# Mutating a nanobody against a Verrucomicrobiota nucleotidyltransferase

The target is a nucleotidyltransferase from Verrucomicrobiota, or possibly one domain of it. The site is a largely helical surface with exposed aromatic and methionine side chains, bordered by charged residues. The binder is a 122-residue nanobody.

Target sequence: MKNKHTILQIIRGIEPEIRDFGVANLWMFGSAARDETIIHDVDFLVEFVDRPSFMAFMNLKFFLEEKIGMPVDLFTKQSCPDRFMRRIKSDLLHVA

Starting nanobody: QVQLQESGGGLVQAGGSLRLSCAVSGSTSRPYATDWYRQAPGKQRELVASLLSDGSTEYADSVKGRFTITRDNAKNTVYLQMNSLKPEDTAVYYCHAAYDNRGRPGNFIHYWGQGTQVTVSS

Folding the sequences together gives this model.
């Protein structure tokens, strides 16, 4: 189990690879972004430069899981309804 | 309780063909995607083919033109036809299904099969 600080260090170290997936922006949210004592998974909101294929989305999810060593829930900004975006907005932490 | 059961793996000569099957049970709804992944010893998992609910397909560059993913709706089974096999295709192949996450739009629930070994001899 990793904390917020460790997760952020990992992301900084892999930022070029993240860009190679076609990522324009990446935000962390949820328990990891709030730095809660217990973090079971890491929630990310991703914005791609162009609309991603399903394969591109899944490849990014598994890449992040492998590098972080924790389960990742990945959400595309382009597919999220406004009410979901409003719910998570206060938690959003821009990480790449 | 979605269940995925792979079959069709085995040993085949380079240049040969195999057809993998993934039988899907335990759900009345169609998944958003049913996919094939592979993992060779010491390597990362690789998504090689996806079949989306709208019938469209996606392939990794390494298998494009050689592998074909299809679905038999009557049998609720997804197939991976693998032609012109190379030793580099040697891996455990996993069936995967992604279902829309009820209540969390834009997110998926993931189910995995147990894997089937494909070995391509030179």

All structures and binding outcomes here are computational predictions, and none comes from an assay. Numbering runs sequentially along each chain, not by an antibody scheme.

In the starting model, the nanobody's Tyr32, Ala33 and Asp35 (CDR1), Leu52 and Glu58 (CDR2), and Ala98 and Phe108 (CDR3) surround target Phe54. Framework residues Tyr37, Arg45 and Trp112 meet target Phe62, while other CDR3 residues reach target Met58, Lys61, Phe75 and Pro81.

Mutations are always in the nanobody. Each mutant is built on and compared with the template, the best design so far, which is initially the starting nanobody.

## p.His110Gln

With p.His110Gln, computed binding is essentially unchanged. In CDR3, His110 rests against target Met58 and Lys61, whereas glutamine only grazes them. Elsewhere, nanobody Ser50 gains contact with target Phe54. Either the histidine contributes little or that gain offsets its loss. The template stays as it is.

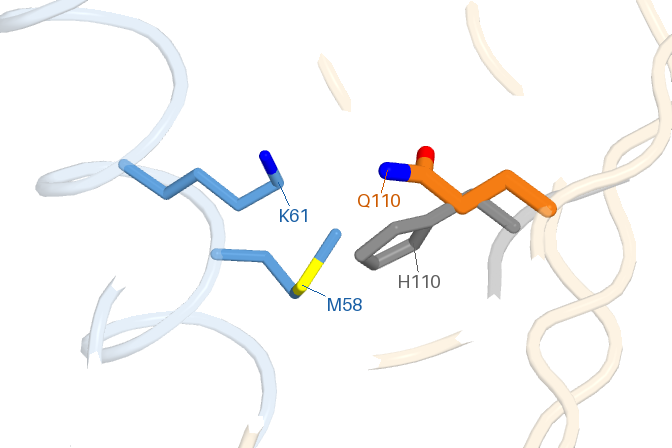
Close-up of p.His110Gln beside target Met58 and Lys61, with the old side chain gray, the new one orange and target residues blue. In every panel, a dashed line is a polar contact in that particular model; some don't hold up in repeat predictions, and the text doesn't count them.

## p.Ala33Gly/p.Asp54Gly/p.Asp100Pro/p.Asn107Thr

This mutant is predicted to weaken binding and is not kept. In the template, Ala33 touches target Phe54 and Asn107 lies against target Phe75, while nanobody Asp54 and Asp100 have no consistent partner. The mutant cannot be placed reliably, so its contacts are unknown. Losing the alanine methyl or constraining CDR3 with proline could each matter, but their effects cannot be separated.

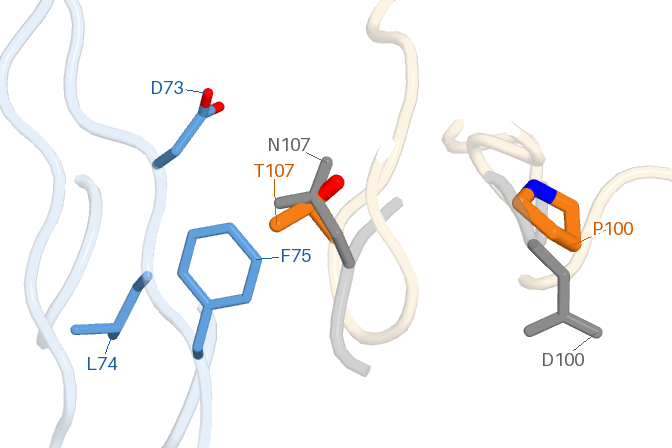
Close-up of p.Asn107Thr and p.Asp100Pro with target Asp73, Leu74 and Phe75.

## p.Tyr32Leu/p.Leu52Gln/p.Tyr59Phe/p.Ala98Ile

Computed binding goes down sharply for this combination, and the template is retained. Nanobody Tyr32, Leu52 and Ala98 all contact target Phe54, while nanobody Tyr59 only brushes target Met55. No dependable model of the complex emerges. Removing a ring, adding polarity and adding bulk around the same phenylalanine plausibly spoils its enclosure, though no single mutation can be blamed.

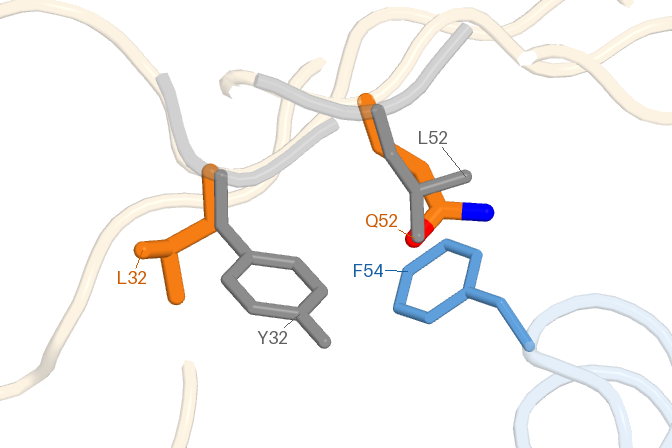
Close-up of p.Leu52Gln and p.Tyr32Leu around target Phe54.

## p.Thr28Ser/p.Arg30Ile/p.Leu52Thr/p.Asp54Gly

Together these mutations leave predicted binding about level, and none is carried forward. Nanobody positions 28, 30 and 54 make no lasting target contact before or after. In CDR2, the shorter Thr52 keeps only a light touch on target Phe54.

Nanobody Glu58 also leaves target Phe54 and trades its packing against target Ser53 for a hydrogen bond, while nanobody Leu47 and His96 settle against target Met58. This edge of the interface seems able to rearrange at little net cost.

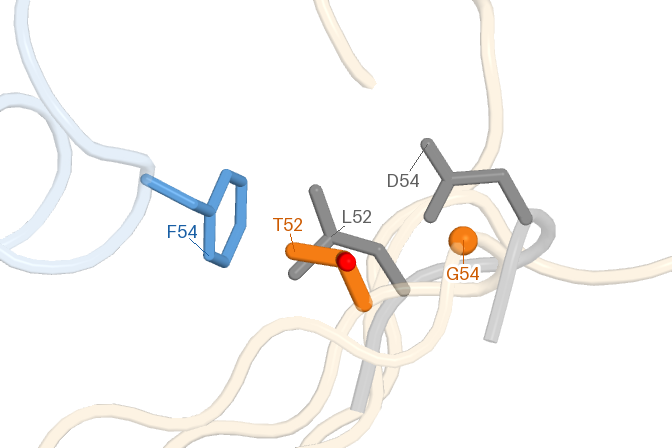
Close-up of p.Leu52Thr and p.Asp54Gly, with target Phe54 drawn.

## p.Asn107Glu

On its own, p.Asn107Glu is predicted to impair binding severely, so asparagine stays. The neutral amide of this CDR3 residue lies against target Phe75, and the glutamate mutant has no trustworthy placement. A likely explanation is that a longer, negatively charged side chain suits neither the aromatic surface nor the nearby target Asp73.

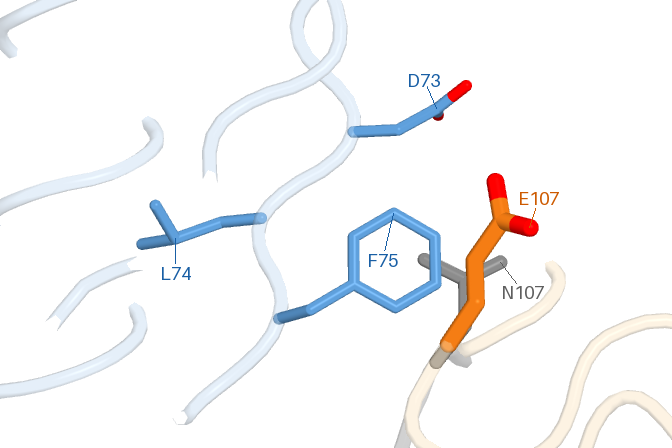
Close-up of p.Asn107Glu with target Asp73, Leu74 and Phe75.

## p.Leu52Ala/p.His96Phe/p.Gly106Tyr/p.Phe108Asn

This set is predicted to weaken binding greatly and is discarded. In the template, Leu52 contacts target Phe54, and Phe108 contacts both target Phe54 and Phe57. His96 grazes target Met58, and Gly106 skims target Phe57 and the stretch around Phe75. The mutant's position is uncertain. Stripping hydrophobic surface from positions 52 and 108 is one plausible cause, but the added rings could also contribute.

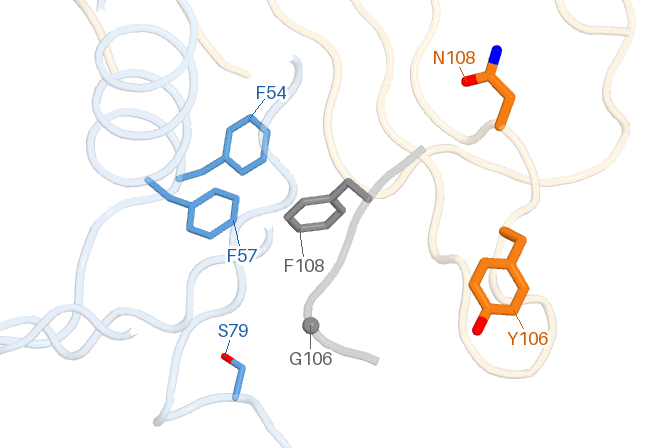
Close-up of p.Gly106Tyr and p.Phe108Asn with target Phe54, Phe57 and Ser79, the mutant overlaid on the template's pose.

## p.Ala33Trp

Computed binding goes down steeply with p.Ala33Trp, which is not adopted. Ala33 in CDR1 presents just a methyl group to target Phe54, and with tryptophan there the nanobody finds no convincing position. Although aromatic rings often pair well, this spot probably lacks room for an indole.

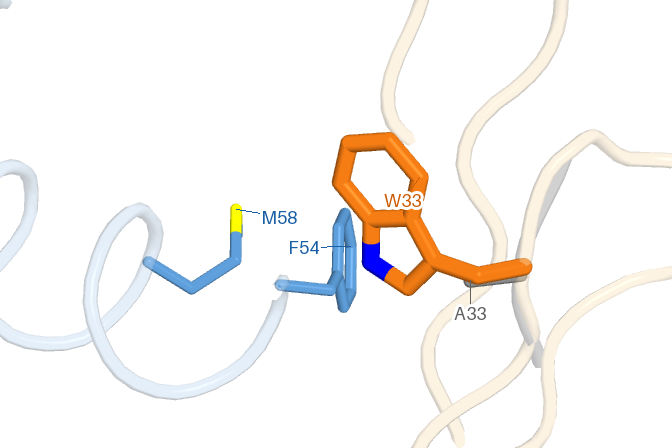
Close-up of p.Ala33Trp with target Phe54 and Met58, the mutant overlaid on the template's pose.

## p.Ser50Leu/p.His96Tyr/p.Arg104Lys/p.Gly106Asp

These mutations are predicted to impair binding heavily, leaving the template in place. Nanobody Ser50, His96 and Gly106 touch the target only lightly, whereas Arg104 forms salt bridges with target Asp43 and Asp73 and rests on target Phe75. The mutant gives no reliable complex to inspect. Lysine preserves the positive charge, so crowding at positions 50 and 96 or the new charge at 106 are at least as plausible as causes.

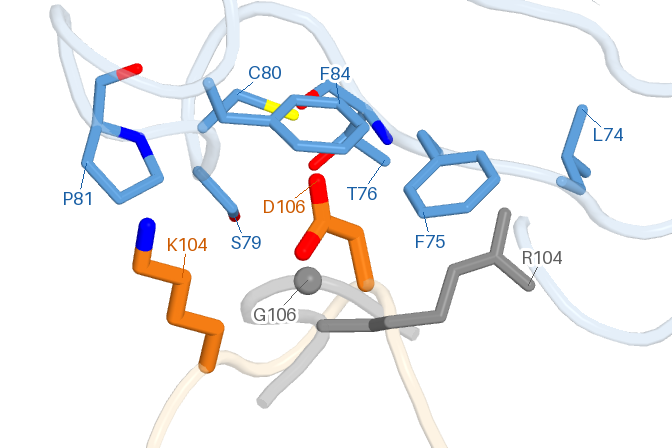
Close-up of p.Gly106Asp and p.Arg104Lys with target Leu74, Phe75, Thr76, Ser79, Cys80, Pro81 and Phe84, the mutant overlaid on the template's pose.

## p.Asp35Val/p.Tyr59Val/p.Gly106Trp/p.His110Tyr

This mutant is predicted to improve binding and becomes the template. Where Gly106 only skimmed the surface, Trp106 lies against target Pro52, Phe54, Phe57, Thr76 and Ser79. Val35 keeps the contact with target Phe54 while removing a charge beside that ring. Tyr110 covers target Met58 and Lys61 as histidine did, and nanobody Val59 remains marginal.

In the framework, Arg45 gains a salt bridge with target Glu66, and Leu47 reaches target Met58 and Asn59. Nanobody Glu58 loses its hold on target Phe54 and its packing against target Ser53. Better burial of hydrophobic surface is a reasonable explanation, but the credit belongs to the whole set.

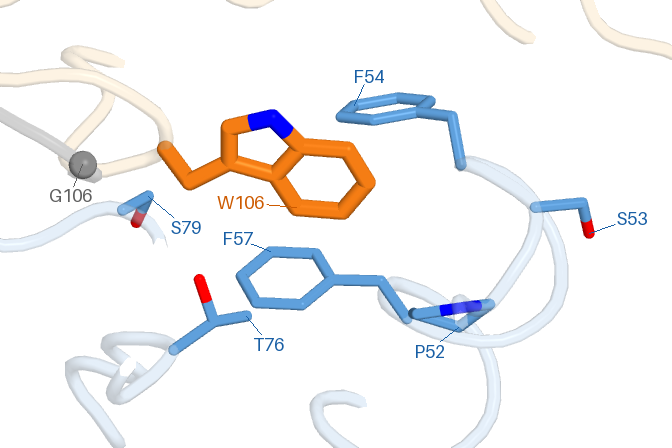
Close-up of p.Gly106Trp with target Pro52, Ser53, Phe54, Phe57, Thr76 and Ser79.

## p.Pro105Asn

Computed binding goes up with p.Pro105Asn, and the mutation joins the template. Pro105 in CDR3 makes a backbone hydrogen bond to target Ser79 and touches target Pro81, whereas asparagine only brushes Ser79.

The gains lie elsewhere: nanobody Trp106 now engages target Phe75 and Phe84, and nanobody Ala98 makes contact with target Phe54. Proline restricts the backbone, so replacing it may let the loop seat its tryptophan better. A residue can lose contacts of its own and still help its neighbors.

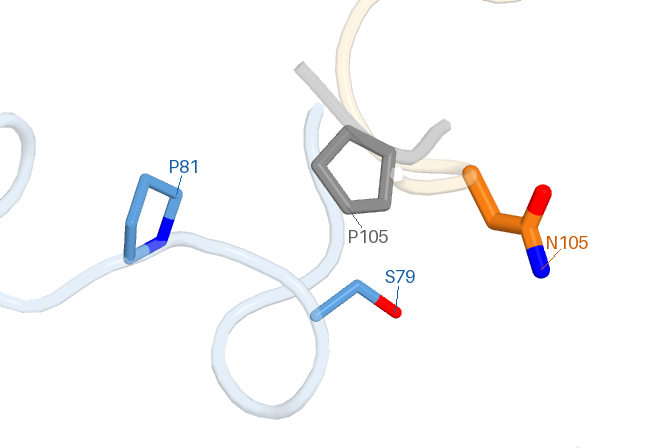
Close-up of p.Pro105Asn with target Ser79 and Pro81.

## p.Ala33Met

The p.Ala33Met mutant is predicted to weaken binding drastically and is set aside. Alanine still contacts target Phe54 in the template, but the methionine version cannot be positioned with confidence. Methionine is hydrophobic and flexible, yet it fares like tryptophan, which supports the inference that space at position 33 is tight.

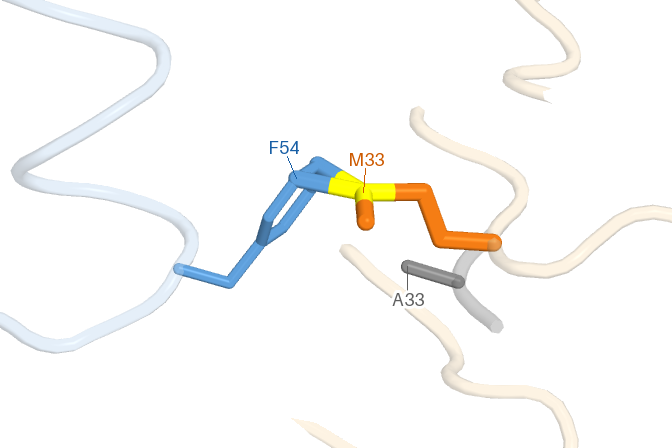
Close-up of p.Ala33Met beside target Phe54.

## p.Ser50Thr

Predicted binding holds steady with p.Ser50Thr, and the template keeps serine. Both side chains at this CDR2 position rest against target Met55, although nanobody Arg45 loses a backbone hydrogen bond with target Glu66 in the mutant. The extra methyl appears to fit without offering a net benefit.

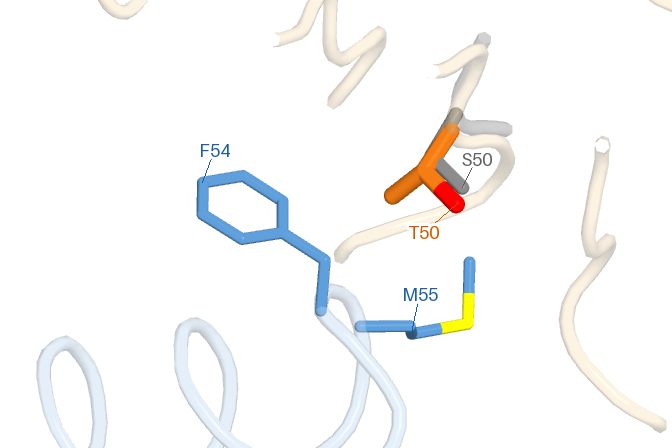
Close-up of p.Ser50Thr with target Phe54 and Met55.

## p.Tyr32His/p.Glu58Arg/p.Asn107Met/p.Tyr110His

For this combination, computed binding goes down a long way, so the template stands. Every mutated residue is at the interface. Tyr32 meets target Phe54, Glu58 hydrogen-bonds to target Ser53 and touches target Met55, Asn107 meets target Phe75, and Tyr110 covers target Met58 and Lys61. With no credible model of the mutant complex, the effects of the smaller rings, the charge reversal and the methionine remain entangled.

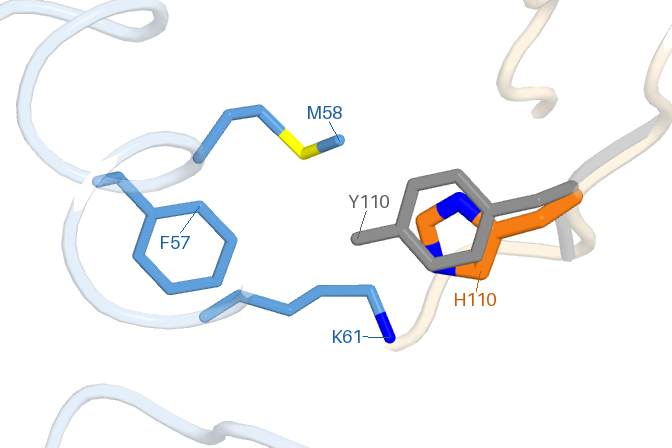
Close-up of p.Tyr110His with target Phe57, Met58 and Lys61, the mutant overlaid on the template's pose.

## p.Tyr32Ser/p.Val59Leu/p.Trp106Val/p.Tyr110Gln

This mutant is predicted to impair binding substantially and is not retained. Nanobody Ser32 no longer reaches target Phe54. Trp106 spans target Phe75, Ser79, Cys80, Pro81 and Phe84, but valine keeps only Phe75. Gln110 leaves target Met58 and just grazes target Lys61, while nanobody Leu59 stays peripheral.

Nanobody Ala98 also loses target Phe54, and Arg45 loses its backbone hydrogen bond with target Glu66. The lost aromatic coverage probably explains the drop, though each ring's share is unknown.

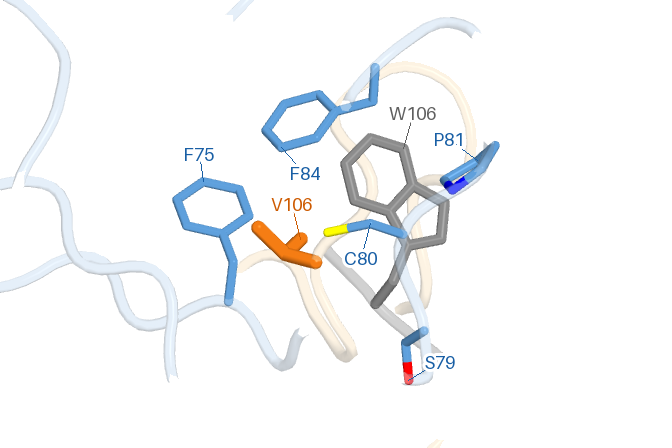
Close-up of p.Trp106Val with target Phe75, Ser79, Cys80, Pro81 and Phe84.

## p.Arg104Leu

Computed binding hardly moves with p.Arg104Leu, and arginine remains in the template. By now this CDR3 residue only brushes target Ser79, and leucine has no consistent contact. The salt bridges of the starting model are already gone, which probably explains why the charge is dispensable. A residue's role needs rechecking as its loop changes.

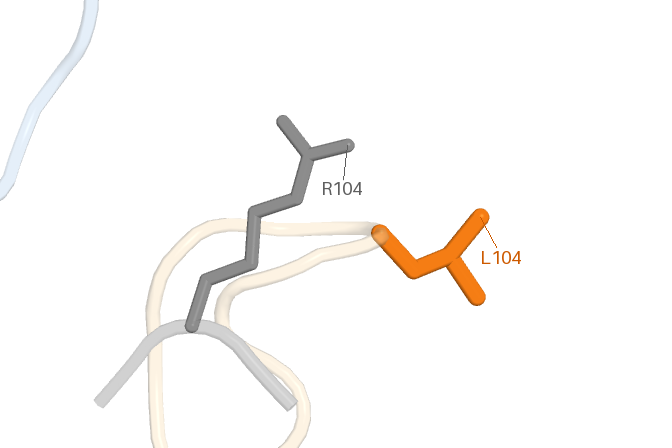
Close-up of p.Arg104Leu, with the template overlaid on the mutant's pose and no target residue near enough to draw.

## p.Val59Ala/p.Asn107Phe/p.Phe108Val/p.Tyr110Gly

Collectively, these mutations are predicted to weaken binding by a wide margin and are dropped. The nanobody shifts on the target. Val108 loses the phenylalanine's contacts with target Phe54 and Phe57, and Gly110 loses the tyrosine's contacts with target Met58 and Lys61. Nanobody Ala59, like valine, only skims target Met55.

Position 107, now phenylalanine, moves from target Phe75 onto target Phe54, Phe57, Met58 and Lys61. It takes over the vacated surface, but apparently cannot replace the original arrangement of rings.

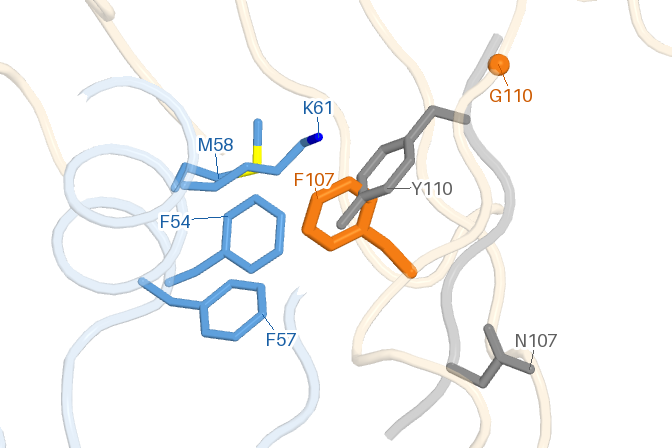
Close-up of p.Asn107Phe and p.Tyr110Gly with target Phe54, Phe57, Met58 and Lys61, the template overlaid on the mutant's pose.

## The resulting design

The best design overall carries p.Asp35Val/p.Tyr59Val/p.Pro105Asn/p.Gly106Trp/p.His110Tyr. It is predicted to bind far better than the starting nanobody, although confidence in its modelled interface is only moderate.

Final nanobody: QVQLQESGGGLVQAGGSLRLSCAVSGSTSRPYATVWYRQAPGKQRELVASLLSDGSTEVADSVKGRFTITRDNAKNTVYLQMNSLKPEDTAVYYCHAAYDNRGRNWNFIYYWGQGTQVTVSS

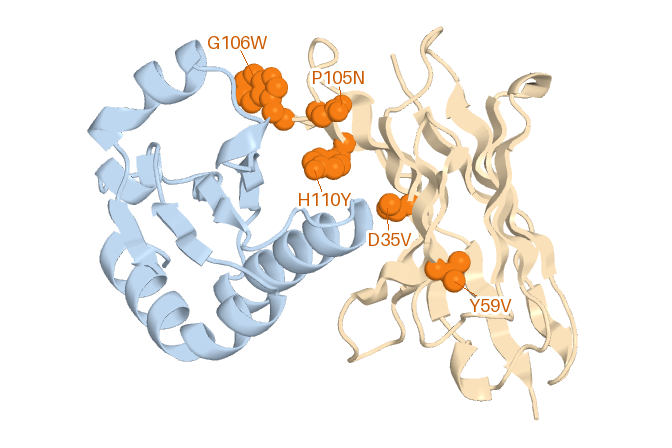
The whole final complex, with the target pale blue, the nanobody pale orange and side chains that differ from the start shown as orange spheres.

## What this target wants from a binder

The predictions favor a close, mostly hydrophobic enclosure of target Phe54, supplied by nanobody Tyr32, Ala33, Val35, Leu52, Ala98 and Phe108. Position 33 appears to need a small side chain, since both tryptophan and methionine are predicted to impair binding severely.

In CDR3, they favor large aromatics: Trp106 across target Phe75, Ser79, Cys80, Pro81 and Phe84, Phe108 against target Phe54 and Phe57, and Tyr110 over target Met58 and Lys61. Evidence for these rings comes from combined mutations. Single mutations support asparagine over proline at 105, next to the tryptophan, and asparagine over glutamate at 107.

The framework completes the modelled interface, with Leu47 and Tyr37 on the hydrophobic surface around target Met55 and Phe62, and Arg45 pairing with target Glu65 and Glu66. These positions are not mutated, so their importance rests on contacts alone. Nanobody position 104 tolerates leucine in the improved loop, and position 50 tolerates threonine.

The predictions argue against bulk at position 33, negative charge at 107, and removing several aromatic contacts at once.